Client: The target is a bacterial HEPN domain-containing protein: MQKTIDYWLEEAEEASKVADHLFEKKDFSYSLFFGHLAVEKIIKAIYIKKRNEHAPQIHNLVRLAEQAGIALSAEQKETLIIITAFNLESRYPDEKRSFRIKCTEQYTKVELTKIREVIKWLKSIMQS

The starting nanobody, numbered sequentially along its chain, is: QVQLAESGGGLVQAGGSLRLSCAASGRTLGILTMGWFRQAPGKERDFVAGIWVPGGIPYYADSVKGRFTITRDNYKNTLYLQMDSLKPEDTAVYYCKGLALYEDEPDIVEVWGQGTLVTVSS

Structure prediction before any mutation:
């Protein structure tokens, strides 16, 4: 299982780098989509480390985190709900129109900062 | 789970106005988006307007821009569609749609209301 944990951590790092590059290119909605992928992949790594079984196909980040045994404050739960919604870019053509309009440079910068804080927190959980 | 209940439909003359409401009730982790769709007799269900729930910018189909306004009252969990300058071609059953998260669901869940009829006479 350690090779599978390392795979997800490497995938999370790659997604985070892509999110930063997309922000620099002003592809703001896609930047947040990749930021949410980074979060999902780290939670999967935590799931595997704690459960010693393969991570489930769950895109609801609150549910995934809870199944991984991560205790969530109300604020952390709200943040994961918002980050989960960035998945809409890939699957809901009507709803993503609203999302793309919302994703200004300023909005995206704020949300990426929150994503980076979540990633730091999740990495600290990996080390416990 | 969330249930969506539309209201405010009815019969109106062309040029008139109506305000549709969609009340969301039930347990949820959160509603990510809400929107309005409509289905005229014999036609496919079409997008009308949508909004990202936390303070989002609304988006409109080209056929309703400038005439319809979508808003949301976060306190009441209610979505509104103000319809002005109505035309006979706006005649349809109007459906409220939400994308929601639940603690016991692995993915985003699509929720629909039962619909409310809007008839615009010439």
């Amino acid at each position: 299982m350690q090779k599978t944990i390392d795979y997800w951590l490497e995938e999370a790092e790659e997604a985070s780098k892509v999110a930063d590059h997309l922000f620099e290119k002003k592809d703001f909605s896609y930047s947040l989509f990749f930021g949410h992928l980074a979060v999902e992949k780290i939670i999967k790594a935590i799931y595997i480390k704690k459960r010693n079984e393969h991570a489930p196909q769950i895109h609801n980040l609150v549910r995934l985190a809870e199944q991984a045994g991560i205790a969530l404050s109300a604020e952390q739960k709200e943040t994961l709900i918002i980050i989960t919604a960035f998945n809409l870019e890939s699957r809901y053509p009507d709803e993503k129109r609203s999302f793309r309009i919302k994703c200004t440079e300023q909005y995206t910068k704020v949300e990426l900062t929150k994503i980076r804080e979540v990633i730091k927190w999740l990495k600290s959980i990996m080390q416990s | 789970q969330v249930q969506l209940a539309e209201s405010g439909g009815g019969l109106v003359q062309a040029g008139g106005s109506l305000r549709l409401s969609c009340a969301a009730s039930g347990r949820t982790l959160g509603i990510l988006t809400m929107g309005w769709f409509r289905q005229a007799p014999g036609k496919e269900r079409d997008f009308v307007a949508g909004i990202w729930v936390p303070g989002g910018i609304p988006y409109y189909a080209d056929s309703v821009k400038g005439r319809f306004t979508i808003t949301r009252d976060n306190y009441k969990n209610t979505l509104y569609l103000q319809m002005d300058s109505l035309k006979p071609e706006d005649t349809a059953v109007y459906y409220c749609k939400g994308l929601a998260l639940y603690e016991d669901e692995p993915d985003i869940v699509e929720v629909w209301g039962q619909g409310t009829l809007v008839t615009v006479s010439s």

Consultant: All structures and binding effects discussed here are computed, not measured.

Client: What happens with Y59L+D107N?

Consultant: In the binder's CDR2, Tyr59 lies against target Arg97, Ser98 and Ile101. Asp107, in CDR3, touches target His59 and forms a salt bridge with Arg91. This mutant ranks lower than the start. Leu59 no longer reaches Arg97, and neutral Asn107 gives up the salt bridge. Either loss could be responsible.

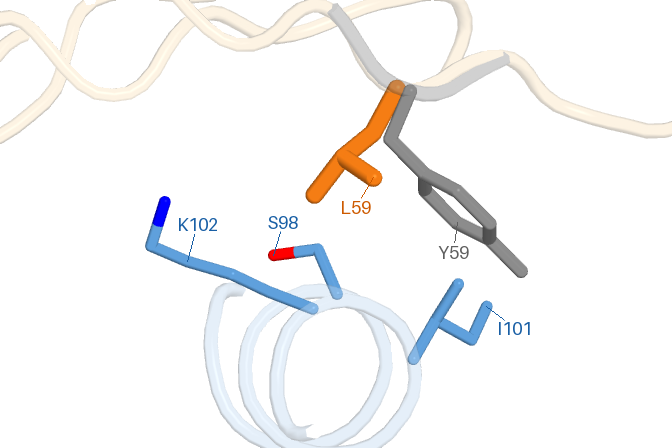
Y59L by target Ser98, Ile101 and Lys102, with the old binder overlaid on the new pose (old side chain gray, new orange, target blue). Only one of the repeated predictions is pictured each time, with dashes for its possible hydrogen bonds; the discussion ignores those that don't recur across predictions.

Client: How about W52F+I57F, both in CDR2?

Consultant: Trp52 sits against target Ala85, Leu88, Phe99 and Lys102, and Ile57 against Ile101 and Lys102. The pair is predicted to boost binding and becomes the best design so far. Both phenylalanines keep those neighbors, although position 57 loses a backbone hydrogen bond to target Ser98. The rings may fit this largely nonpolar patch well, but neither can be credited alone.

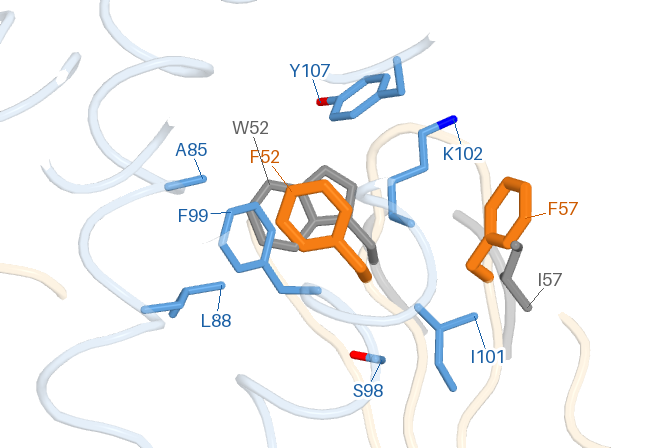
W52F+I57F among target Ala85, Leu88, Phe99, Ile101 and Lys102.

Client: What does L99I+Y102H do to that design?

Consultant: In CDR3, Leu99 rests on target Tyr92 and Glu95, while Tyr102's backbone hydrogen-bonds to target Asn60. Computed binding goes down sharply. The mutant has no reliable placement on the target, so contacts cannot explain the drop.

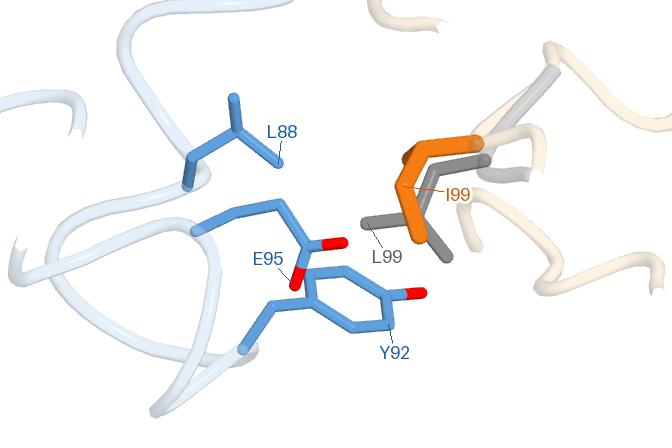
L99I near target Leu88, Tyr92 and Glu95.

Client: And L99D by itself?

Consultant: It replaces the same leucine, next to target Tyr92 and Glu95, and is strongly disfavored by the calculation. Asp99 trades nonpolar contact for a negative charge close to Glu95, which probably repels it in this pose.

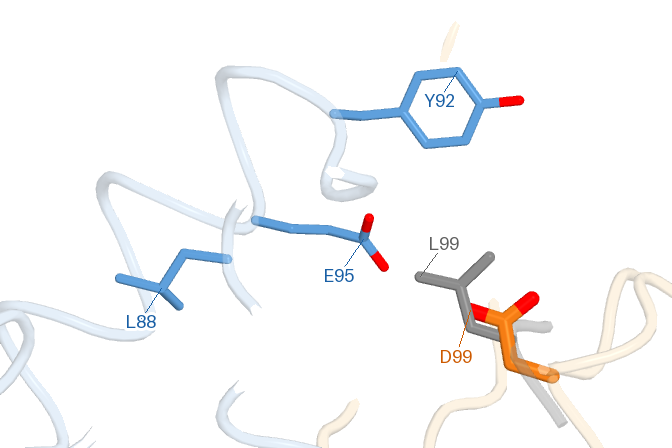
L99D with target Leu88, Tyr92 and Glu95.

Client: Does L101I matter?

Consultant: Leu101, in CDR3, nestles against target Asn60, Ile81 and Thr84. The mutant ranks far lower. Isoleucine touches the same residues, so the contacts leave this unexplained, though branching nearer the backbone may fit poorly.

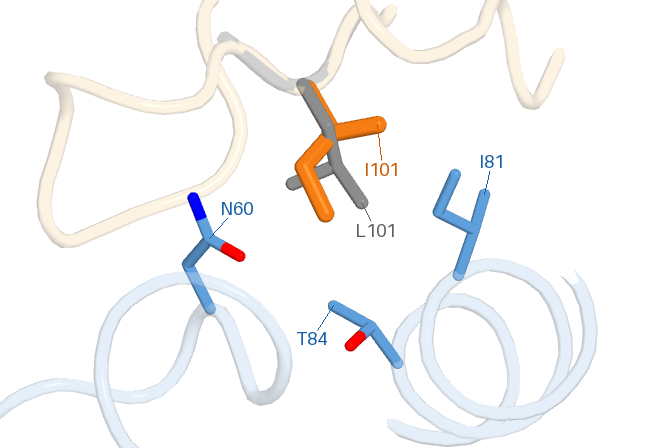
L101I against target Asn60, Ile81 and Thr84.

Client: What about T33Y, in CDR1?

Consultant: Thr33 touches target Glu95. The replacement is predicted to diminish binding greatly. Tyr33 keeps that contact and hydrogen-bonds to target Asp94, but binder Phe57 loses target Lys102 and binder Leu99 loses target Tyr92. The bulky ring seems to unsettle its neighbors.

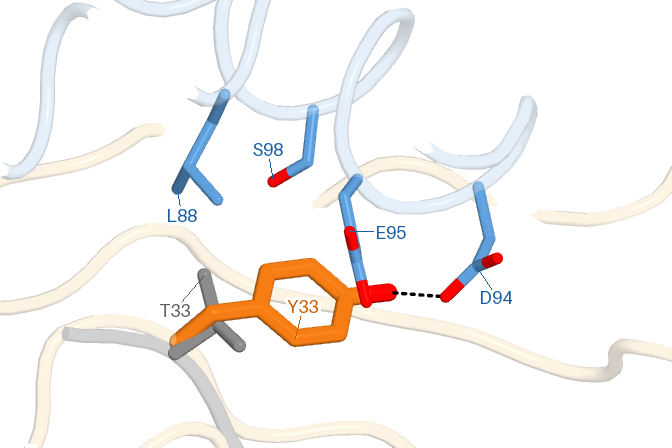
T33Y near target Leu88, Asp94, Glu95 and Ser98.

Client: And G55L, in CDR2?

Consultant: Gly55 only grazes target Lys102. With leucine there, computed binding goes down steeply. Leu55 reaches target Lys102 and Tyr107, while binder Phe52 loses its packing against target Ser98. The loop may need glycine's small size or backbone freedom.

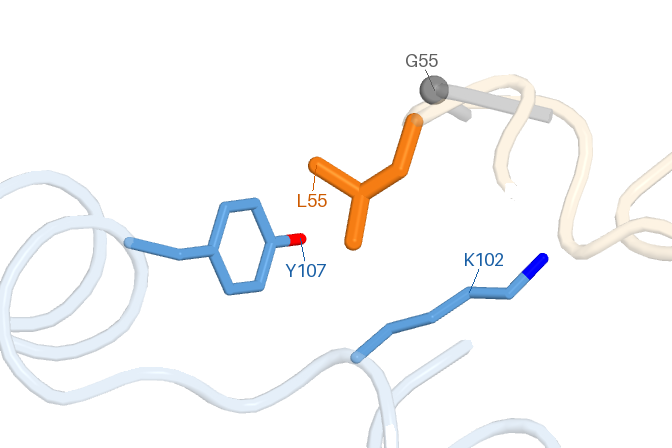
G55L beside target Lys102 and Tyr107.

Client: How does P58Y+L99D fare?

Consultant: Pro58, in CDR2, makes no consistent contact, and Leu99 still rests on target Tyr92 and Glu95. The combination is favored by the calculation and becomes the best design so far. The binder shifts: its Phe37 meets target Tyr92, Phe47 meets target Glu95, and Phe52 meets target Phe86. Tyr58 just brushes target Lys102, and Asp99 has no lasting partner. Since L99D alone ranks far lower, P58Y makes the difference here, perhaps by allowing a pose that keeps the aspartate away from Glu95.

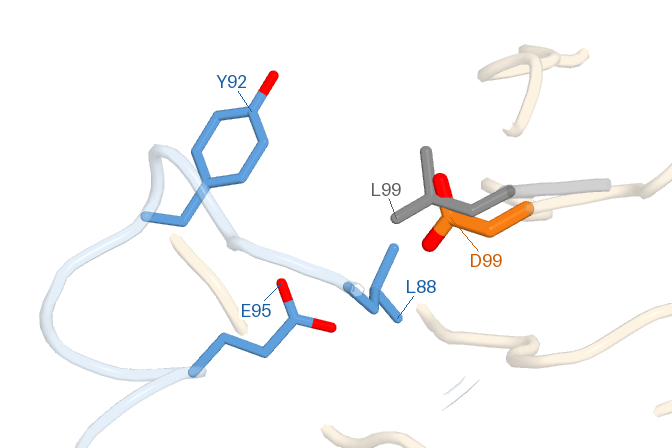
L99D, in the double mutant, with target Leu88, Tyr92 and Glu95.

Client: From there, what about F52L+E103Y?

Consultant: Phe52 now contacts target Ala85, Phe86, Phe99 and Tyr107. Glu103, in CDR3, has a salt bridge to target Lys77 and a backbone hydrogen bond to Arg63. This mutant ranks much lower. Leu52 retains only Phe99, and Tyr103 gives up the salt bridge while hydrogen-bonding to target Glu66. Lost aromatic surface and lost charge pairing are both plausible causes.

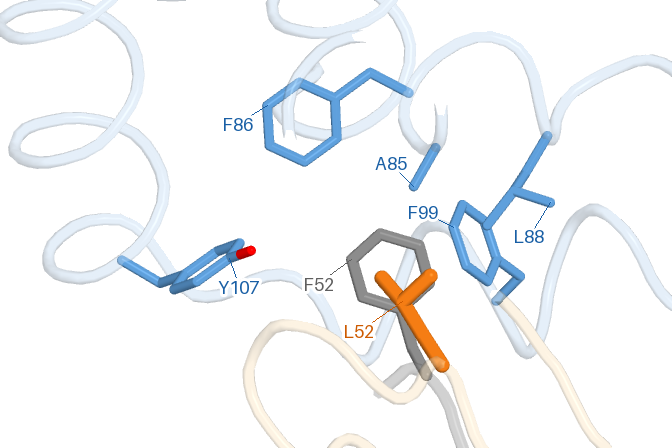
F52L among target Ala85, Phe86, Leu88, Phe99 and Tyr107.

Client: What does D104E do?

Consultant: Asp104, in CDR3, hardly reaches target Arg63. Computed binding is essentially unchanged, and the replacement is not kept. The longer glutamate stays just as peripheral.

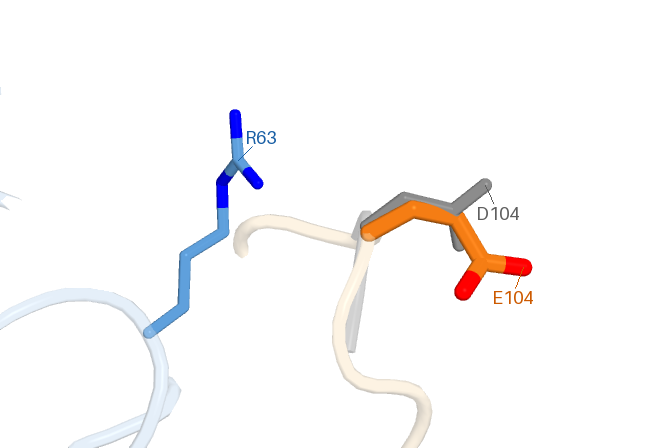
D104E near target Arg63.

Client: And L32R+Y59R?

Consultant: Leu32, in CDR1, touches target Ala85, and Tyr59 now lies along target Glu95, Ser98 and Phe99. The pair is heavily disfavored by the calculation. No dependable pose emerges, so any reason is tentative, but long, charged arginines may suit these packing sites poorly.

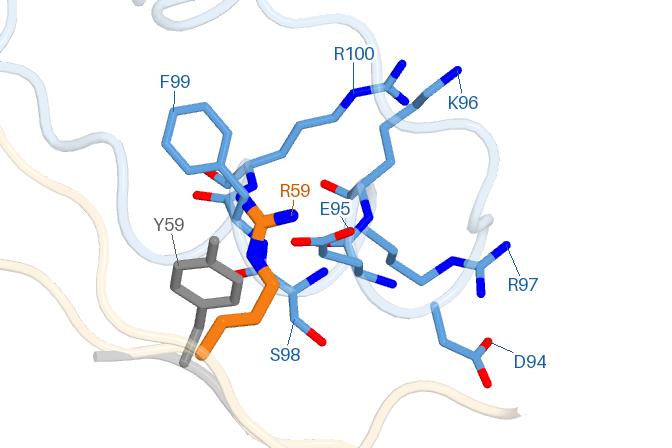
Y59R, overlaid on the earlier design's pose, near target Asp94 through Arg100.

Client: How about L32V+E110D?

Consultant: Leu32 has that Ala85 contact, and Glu110, in CDR3, skims target Tyr92. Computed binding goes down. Both shorter side chains keep their partners, but binder Phe52 loses target Tyr107, and binder Tyr60 loses a backbone hydrogen bond to target Ser98. The pair may subtly change how CDR2 sits.

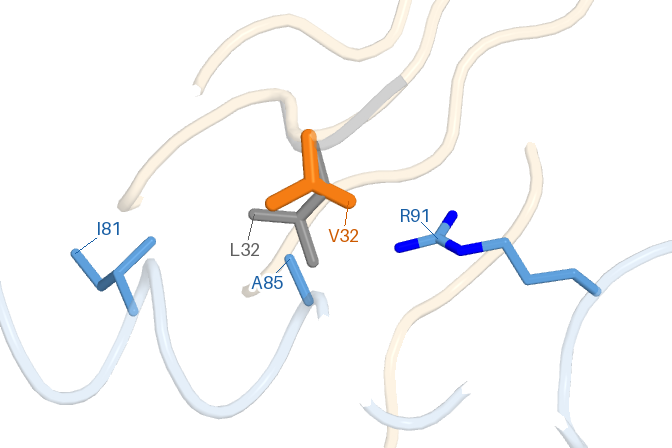
L32V near target Ile81, Ala85 and Arg91.

Client: What if F52W restores the original residue?

Consultant: Phe52 is against target Ala85, Phe86, Phe99 and Tyr107. Tryptophan is predicted to boost binding, giving a new best design so far. It keeps those partners, adds target Leu88 and hydrogen-bonds to Tyr107, while binder Glu110 gains a salt bridge with target Arg91. The larger ring probably fills the site better in this pose, and it has an NH donor that phenylalanine lacks.

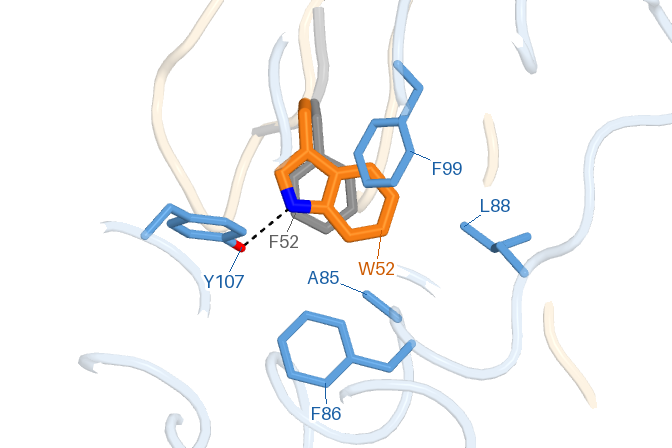
F52W among target Ala85, Phe86, Leu88, Phe99 and Tyr107.

Client: What about E105Q, in CDR3?

Consultant: Glu105 hydrogen-bonds through its backbone to target Asn60. The mutant ranks about level and is not kept. Gln105 makes the same bond, suggesting the charge adds little.

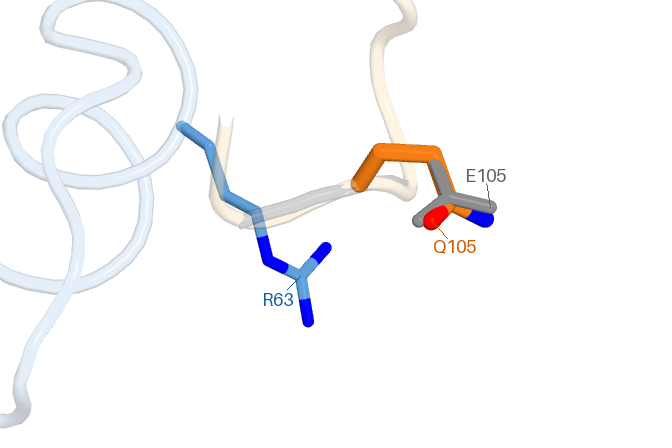
E105Q near target Arg63.

Client: And E105L?

Consultant: This replaces the same glutamate, with its backbone bond to target Asn60. Computed binding holds roughly steady, so Glu105 stays. Even nonpolar leucine preserves the bond, as expected for a main-chain contact.

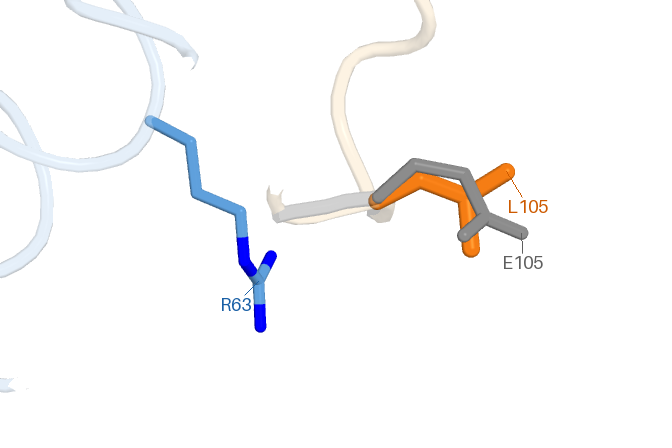
E105L near target Arg63.

Client: What happens with L32I+Y102S?

Consultant: Leu32 touches target Ala85, and Tyr102's backbone bonds to target Asn60. Together the replacements are predicted to diminish binding substantially. Both contacts survive, but binder Trp52 loses target Phe86 and its hydrogen bond to Tyr107, and binder Asp99 comes close to target Glu95. Either replacement might disturb how the loops sit.

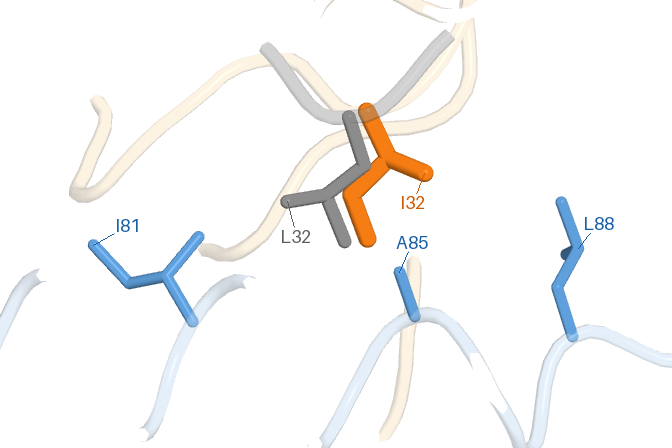
L32I near target Ile81, Ala85 and Leu88.

Client: Which design comes out best overall?

Consultant: The one carrying I57F+P58Y+L99D, with Trp52 restored. It ranks far higher than the start, and its interface is modelled with confidence: QVQLAESGGGLVQAGGSLRLSCAASGRTLGILTMGWFRQAPGKERDFVAGIWVPGGFYYYADSVKGRFTITRDNYKNTLYLQMDSLKPEDTAVYYCKGDALYEDEPDIVEVWGQGTLVTVSS

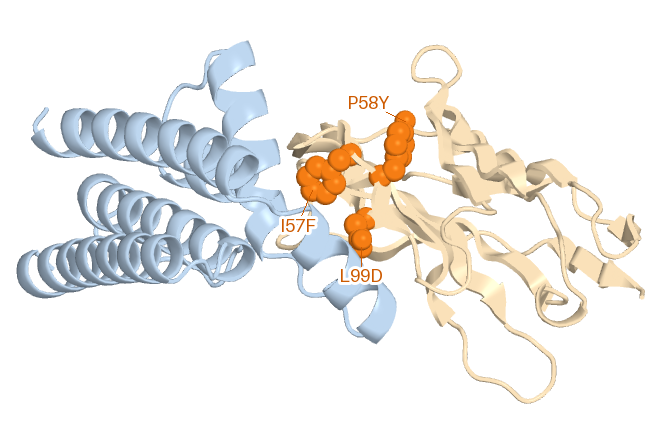
The final complex, with the target pale blue, the binder pale orange and side chains differing from the start as orange spheres.

Client: So what does this target want from a binder?

Consultant: The predictions favor aromatic CDR2 side chains on the target patch around Ala85, Phe86, Leu88, Phe99 and Tyr107. Tryptophan suits binder position 52 in the final pose, with Phe57 covering target Phe99, Lys102 and Tyr107, and Tyr59 lying along target Glu95 and Ser98. Framework aromatics Phe37, Phe47 and Trp112 cover target Tyr92, Asp94 and Glu95.

In CDR3, they favor leucine at 101, against target Ile81 and Thr84, and a backbone that hydrogen-bonds to target His59, Asn60 and Arg63. Binder Glu103, Glu110 and Asp62 pair with target Lys77, Arg91 and Arg97, respectively, though their individual value is untested. Position 105 tolerates varied side chains, and 104 accepts either acid.

The predictions argue against bulk at binder positions 33 and 55, isoleucine at 101, and an acid held close to target Glu95, with Asp99 favored only alongside Tyr58. Leu32, Tyr59 and Tyr102 are safest kept, although the evidence for them comes only from paired replacements.